The target is CRISPR system Cms protein Csm2, from Negativicutes.

Target sequence: MENIVDKAELAIKSIGKPDKNNPNKLYIKLKTNQIRKILTAVNILKNKVDIYKIAKSKEKKLDEELQLDEELQMEIEFLRVNMSYQAGRDNLVREFIEKADLLNMVKDINGDIKAFEKFCKYVEALVAFHKFYGGQDK

Starting binder sequence: SSEAREELRKRVIRMIERFIELLKLDPDDEDFKQLAKYVKELLEFVKSDRLSIIMLIEAEKEIEEDMEKAEKKMKKKQ

The two are predicted to dock like this:
């Protein structure tokens, strides 16, 4: 299985270009607020999933059989639709979403809580690498 | 309430439909063509009656902002 942290780093590097003044640094046009908007939506949903997991932990084991309920699956689908819309609004966001494979990753969650949590960690890593590589272009 | 959510949903639907028609006014604009594709997917999702009132409010705000931007872009081309 591919390391999601490494995948996130490669995705961020793929949307950057060598800086004209310092070829050892990347220049990333995608702005911080554009990528943080996606993280904010993901974190809101993560909090709801965390609450859902707590409520269900009283009744049975979480691991292999617990699925997201229909409401949470709907909210994840809305996340996918919203990301598609953001990609339509801005070419930089579109490139980011495509290079990071975000739409396919969300589609593949398919109600699986572990897959959703992995996706959340992936988005956090994307934001962290964007700040790391983008912040150096001052 | 359920009544307030349904009224908002209908308003958002009408607004999105107007936005799609606005984007068609400049059929050669590649950004408008691409945006219209994604806005149509959003419209179908709103019509499915599965969005919370909060999600509808967020959609309304973003669509309003994008309609204003599109109108400004069209005025600059005149």
């Amino acid at each position: 299985m591919e390391n999601i942290v490494d995948k996130a780093e490669l995705a961020i590097k793929s949307i950057g270009k060598p800086d004209k003044n310092n070829p050892n640094k990347l220049y990333i046009k995608l702005k911080t607020n554009q990528i943080r908007k996606i993280l904010t939506a993901v974190n809101i949903l993560k909090n709801k999933v965390d609450i859902y997991k707590i409520a269900k932990s009283k009744e049975k084991k979480l691991d292999e059989e617990l699925q997201l309920d229909e409401e949470l699956q709907m909210e994840i689908e809305f996340l996918r639709v919203n990301m598609s819309y953001q990609a339509g609004r801005d070419n930089l966001v579109r490139e980011f979403i495509e290079k990071a494979d975000l739409l396919n990753m969300v589609k593949d969650i398919n109600g699986d809580i572990k897959a959703f949590e992995k996706f959340c960690k992936y988005v956090e890593a994307l934001v962290a690498f964007h700040k790391f590589y983008g912040g150096q272009d001052k | 309430s359920s009544e307030a959510r349904e009224e908002l949903r209908k308003r958002v639907i009408r607004m999105i439909e107007r936005f799609i028609e606005l984007l068609k006014l400049d059929p050669d604009d590649e950004d408008f063509k691409q945006l219209a594709k994604y806005v149509k997917e959003l419209l179908e999702f709103v019509k499915s009656d599965r969005l919370s009132i909060i999600m509808l409010i967020e959609a309304e705000k973003e669509i309003e902002e994008d309609m204003e931007k599109a109108e400004k872009k069209m005025k600059k081309k005149q």

All structures and outcomes described here are computed from models of the binding interface, not measured.

## Candidate 1

With L35→V/Y38→V/R50→L/E62→V, the binder comes out behind the starting design in the prediction. Neither is placed reliably on the target, so contacts cannot explain the difference. All three valines fall in helices, which their branched side chains may destabilize.

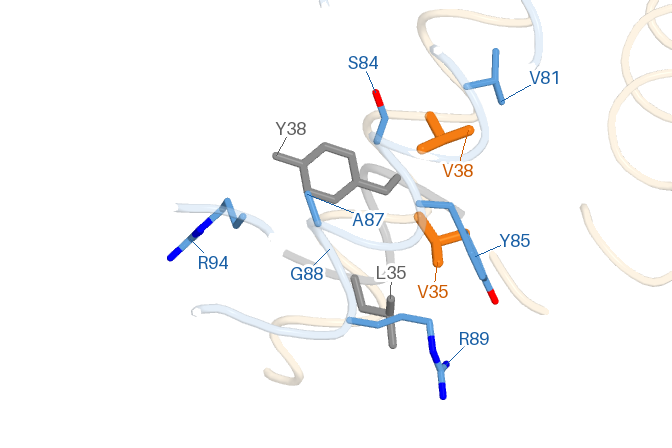
Binder mutations Y38→V/L35→V near target Y85, G88 and R89, with old side chains gray, new ones orange and target residues blue. Only one of the repeated predictions is pictured each time, with dashes for its possible hydrogen bonds; a bond that most other predictions lack is treated as absent in the text.

## Candidate 2

L42→F, in binder helix 2, leaves predicted affinity about the same. The binding mode is as uncertain with the aromatic ring as with leucine, and the starting design is retained.

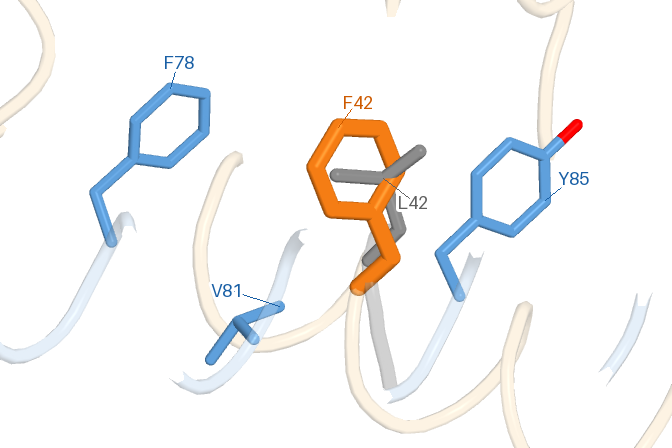
Binder mutation L42→F with target F78, V81 and Y85.

## Candidate 3

E62→A, in helix 3, also comes out about level with the start in the prediction. Removing the acidic side chain yields no well-defined complex, and the mutation is dropped.

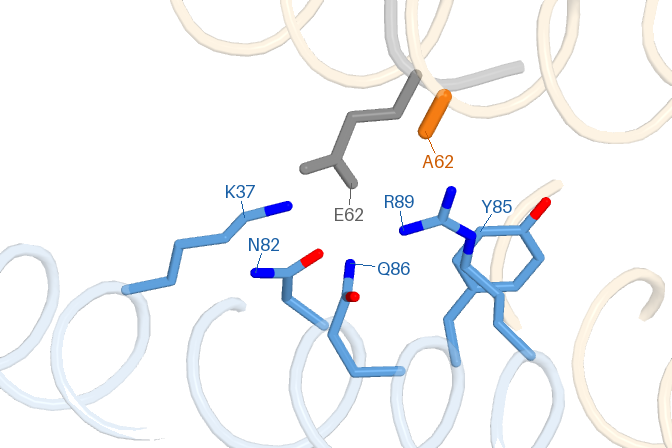
Binder mutation E62→A with target K37, Q86 and R89.

## Candidate 4

Predicted affinity falls with R50→I/E62→R. One mutation removes a loop charge and the other reverses a charge on helix 3, but without a dependable structure neither can be blamed. The start remains the best design so far.

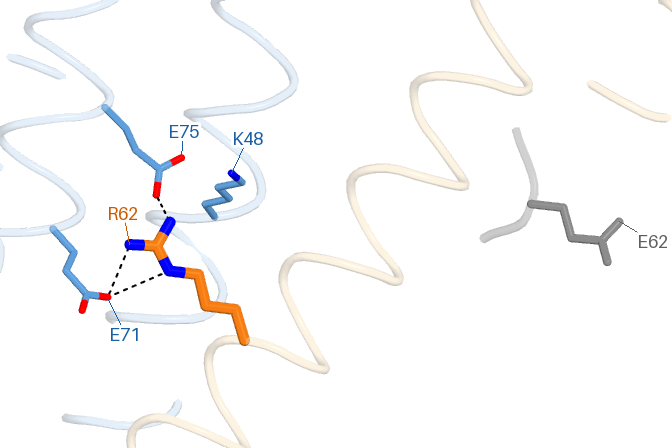
Binder mutation E62→R near target K48, E71 and E75, with the old binder superimposed on the new pose.

## Candidate 5

The E62→D variant is predicted to bind more tightly and becomes the best design so far. The binder now takes a definite position, in which its D62 forms salt bridges with target K37 and R89, hydrogen-bonds to Q86 and rests against R89. Aspartate has the charge of glutamate but is one methylene shorter, which suggests that this basic patch needs a carboxylate held close to the binder's helix.

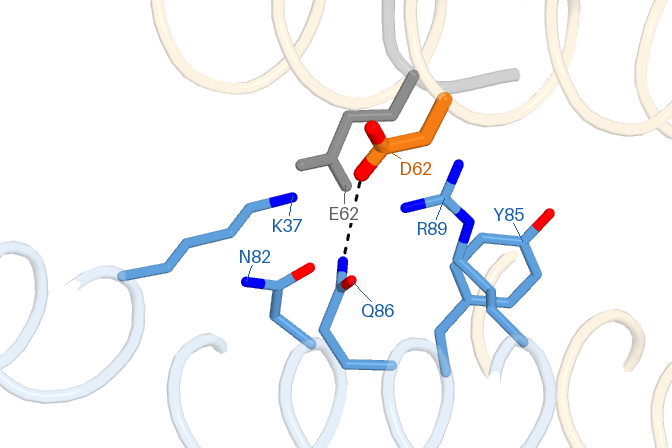
Binder mutation E62→D with target K37, Q86 and R89.

## Candidate 6

Q34→H/L35→Q/M55→Y/D62→Y is expected to give a weaker binder and is discarded. Beforehand, binder Q34 hydrogen-bonds to target R94, binder L35 lies against target G88 and R89, and binder M55 meets target E75 and F78. Afterwards, the placement is uncertain again. Losing the salt bridges of binder D62 is a plausible cause, although the other mutations may contribute.

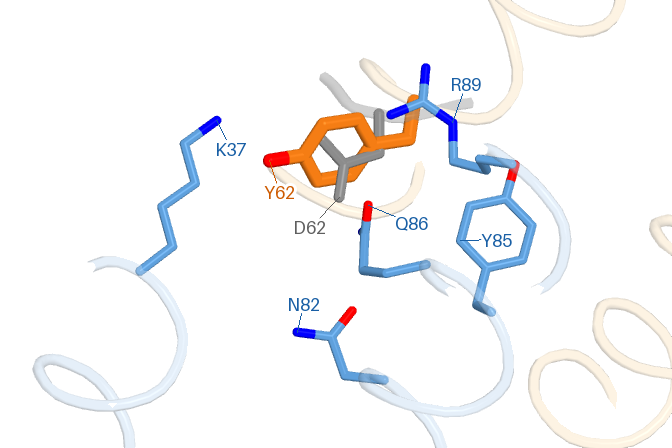
Binder mutation D62→Y with target K37, Y85 and R89.

## Candidate 7

With A59→T in helix 3, predicted affinity rises, and the mutation is carried forward. Alanine has no consistent target contact, whereas threonine grazes target F78. Elsewhere, binder Q34 gains hydrogen bonds to target N91 and the G88 backbone, while binder Y38 leaves target A87. The benefit may owe more to a small shift of the binder than to the threonine's own contact.

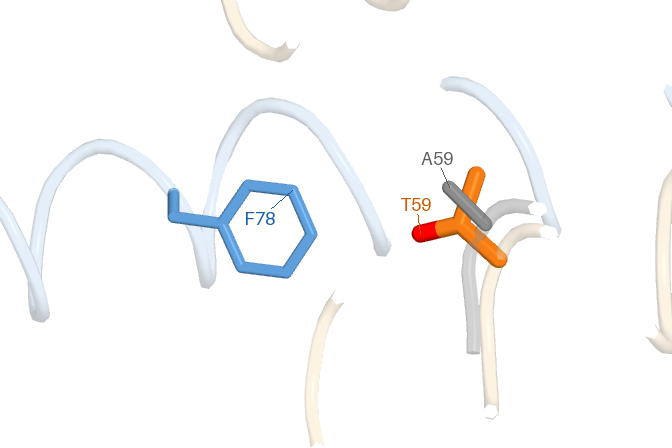
Binder mutation A59→T beside target F78.

## Candidate 8

The D62→Q/D66→K variant is predicted to bind far more weakly. In the best design so far, binder D66 sits a helical turn from D62, hydrogen-bonding to target Y85 and forming its own salt bridge with target R89. The variant has no reliable placement, probably because neutralizing one acid and reversing the charge of the other spoils the match to the basic patch.

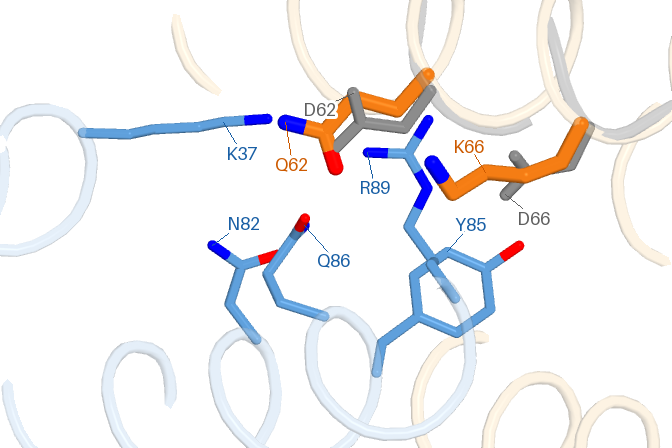
Binder mutations D62→Q/D66→K, superimposed on the earlier pose, near target K37, Y85 and R89.

## Candidate 9

L35→F, in helix 2, comes out behind in the prediction and is set aside. Phenylalanine contacts target Y85 and R89 just as leucine does, but binder Q34 loses its hydrogen bonds to target G88 and N91. In these surroundings, the larger ring may displace the neighboring part of the helix.

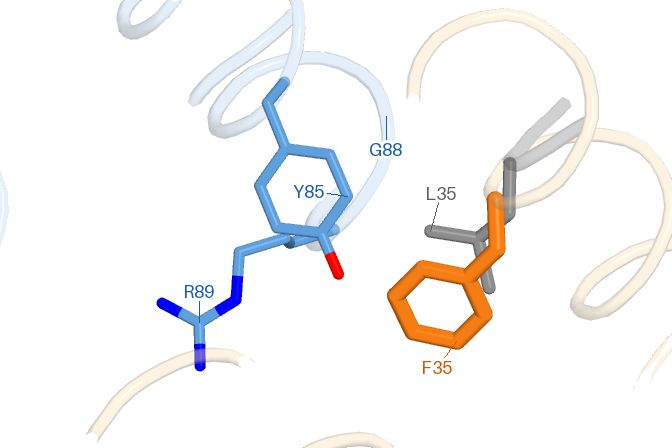
Binder mutation L35→F with target Y85, G88 and R89.

## Candidate 10

F19→L/Q34→I/R50→K/E68→A is expected to make a stronger binder, and all four mutations are kept. Binder I34 lies against target R94, replacing the glutamine's hydrogen bonds to target G88 and N91; isoleucine may suit the aliphatic stem of the arginine. Binder K50 preserves the loop's contact with target M74, binder L19 gives up a marginal contact with target Y85, and position 68 still has no regular partner.

Binder D62 also gains contact with target Y85 and a backbone hydrogen bond with R89, while binder Y38 loses contact with that tyrosine. No single mutation can be credited.

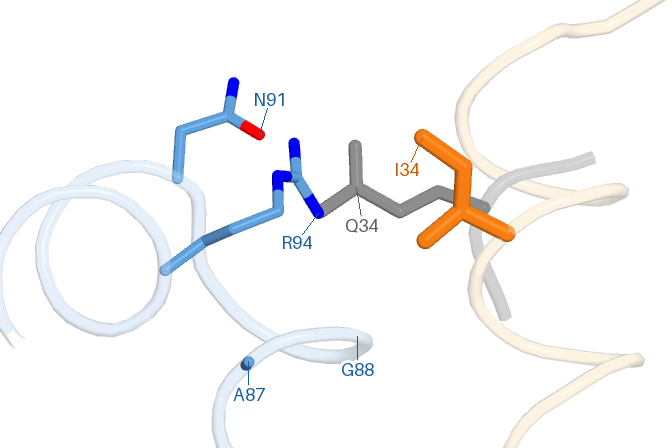
Binder mutation Q34→I with target G88, N91 and R94.

## Candidate 11

S52→N makes predicted affinity fall sharply. This binder loop serine has no persistent target contact, and asparagine only brushes target E71 and E75, so the contacts do not explain so large a loss. The serine may help shape the turn into helix 3.

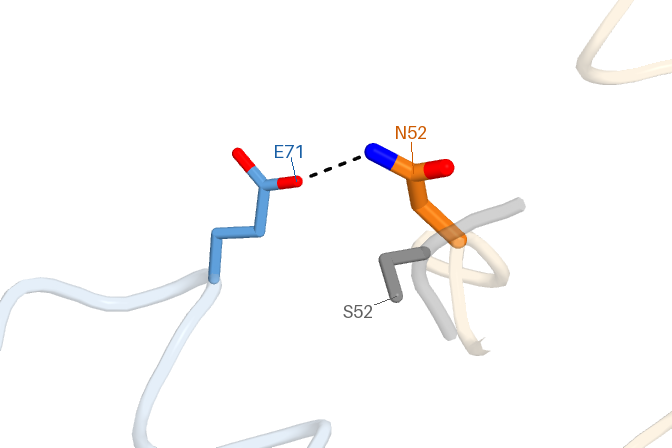
Binder mutation S52→N near target E71, with the old binder superimposed on the new pose.

## Candidate 12

The I34→D/E41→W/F45→V/I63→M variant comes out far behind in the prediction, with no trustworthy binding mode. Before mutation, binder F45 covers target M74, E77, F78 and V81, and binder E41 pairs with target R80 and touches V81, though it lies near the like-charged E77. Binder I34 and I63 meet target R94 and Y85, respectively. Valine probably cannot fill the largely hydrophobic patch as the ring does, but the four effects cannot be separated.

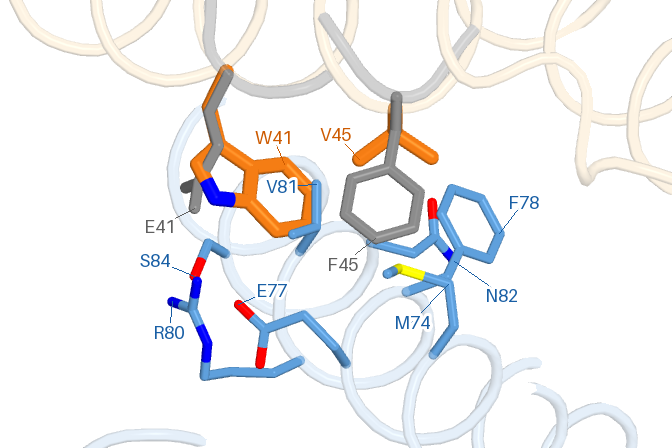
Binder mutations E41→W/F45→V, superimposed on the earlier pose, near target M74, F78, R80 and V81.

## Candidate 13

With L51→R/I63→V, the design is predicted to bind more weakly. Binder R51 still reaches target F78, but its loop neighbor K50 loses target M74. At binder position 63, packing against target Y85 gives way to a backbone hydrogen bond. Either a charge beside a hydrophobic surface or the smaller side chain at 63 could be responsible.

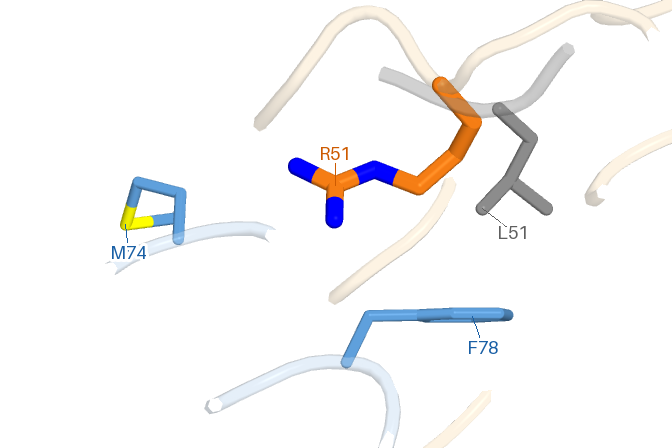
Binder mutation L51→R with target M74 and F78.

## Candidate 14

L42→D is expected to produce a much weaker binder. The leucine nestles among target F78, V81 and Y85, and with aspartate the complex is no longer well defined. The likely reason is the cost of burying a carboxylate where a hydrocarbon side chain had fitted.

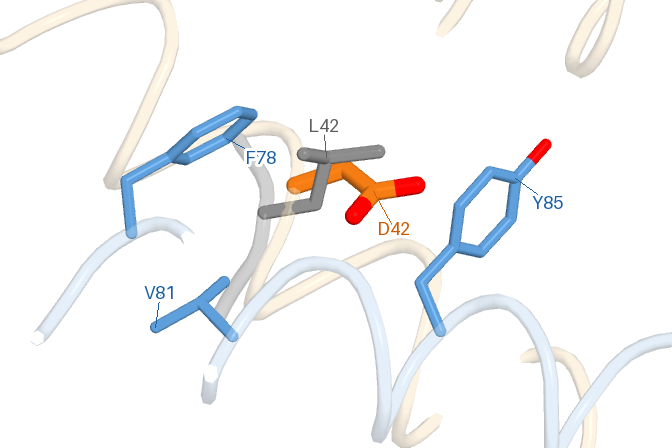
Binder mutation L42→D, superimposed on the earlier pose, among target F78, V81 and Y85.

## Candidate 15

With D66→G, predicted affinity falls steeply. The hydrogen bond to target Y85 and the salt bridge with R89 give way to glancing contacts, and binder D62 stops packing against that arginine. New contacts elsewhere, including a hydrogen bond from binder D62 to target N82, do not compensate. The aspartate thus appears important in itself, although glycine may also loosen helix 3.

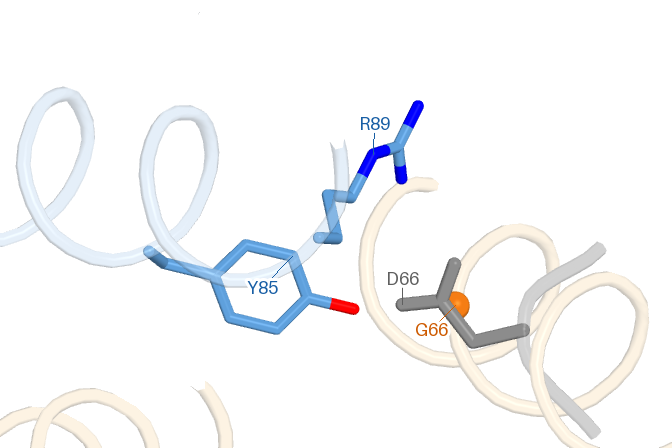
Binder mutation D66→G with target Y85 and R89.

## Candidate 16

L35→F/V39→A comes out ahead in the prediction against the best design so far, still candidate 10, and both mutations are kept. Binder F35 retains the leucine's contacts with target Y85, G88 and R89, and binder A39 still touches that tyrosine. Binder L19 and Y38 gain contact with target Y85 and A87, respectively, and binder D31 hydrogen-bonds to target N91. Binder D62 and I63 lose their packing against target Y85, and D62 its backbone hydrogen bond with target R89.

Since L35→F alone lowers predicted affinity in candidate 9, the smaller residue a turn away may make room for the ring. However, V39→A is untested alone, and the mutations of candidate 10 are now present too.

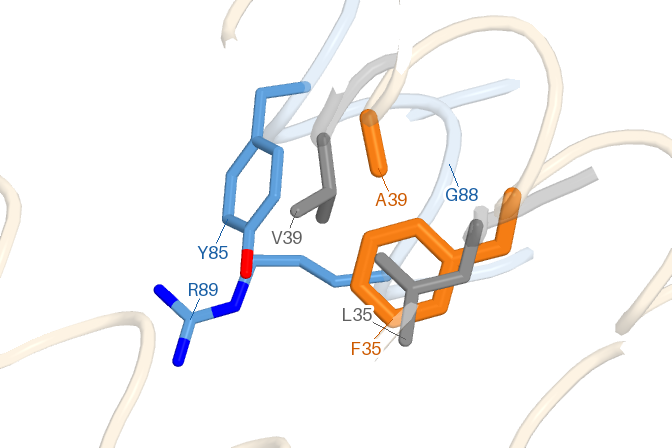
Binder mutations L35→F/V39→A with target Y85, G88 and R89.

## The resulting design

Candidate 16 is the best overall and is predicted to bind far more tightly than the start, in a confidently modelled complex. It carries F19→L/Q34→I/L35→F/V39→A/R50→K/A59→T/E62→D/E68→A.

Final binder sequence: SSEAREELRKRVIRMIERLIELLKLDPDDEDFKIFAKYAKELLEFVKSDKLSIIMLIETEKDIEEDMAKAEKKMKKKQ

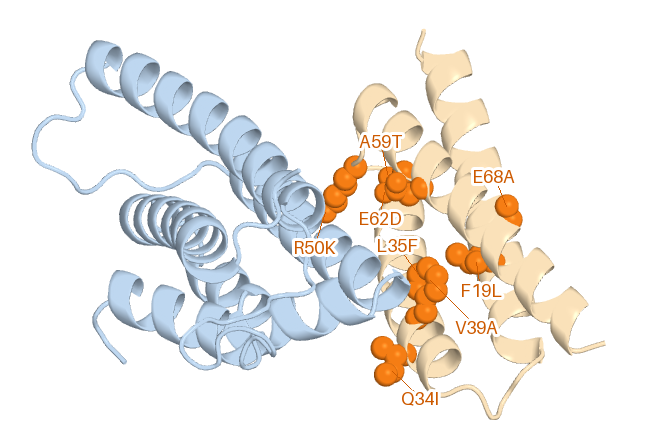
The final complex, with the target pale blue, the binder pale orange and side chains that differ from the start as orange spheres.

The predictions favor a binder with an acidic patch beside a hydrophobic face. On helix 3, aspartates at 62 and 66, joined by E65, pair with target R89, and binder D62 also engages target K37 and Q86. Length matters as well as charge, since glutamate at 62 does not give a defined complex.

Along the target's M74, F78, V81 and Y85 surface, the predictions favor nonpolar binder side chains, most clearly L42, with F45, L51 and M55 supported by their contacts and by combined mutations only. Binder I34, F35 and Y38 extend this face toward target G88 and R94, with the ring at 35 favored only in the design that also has alanine at 39. Threonine is preferred to alanine at binder position 59, and serine to asparagine at 52. The changes to avoid are removing or reversing the acids at 62 and 66, placing a charge in the hydrophobic face and, less certainly, shrinking F45.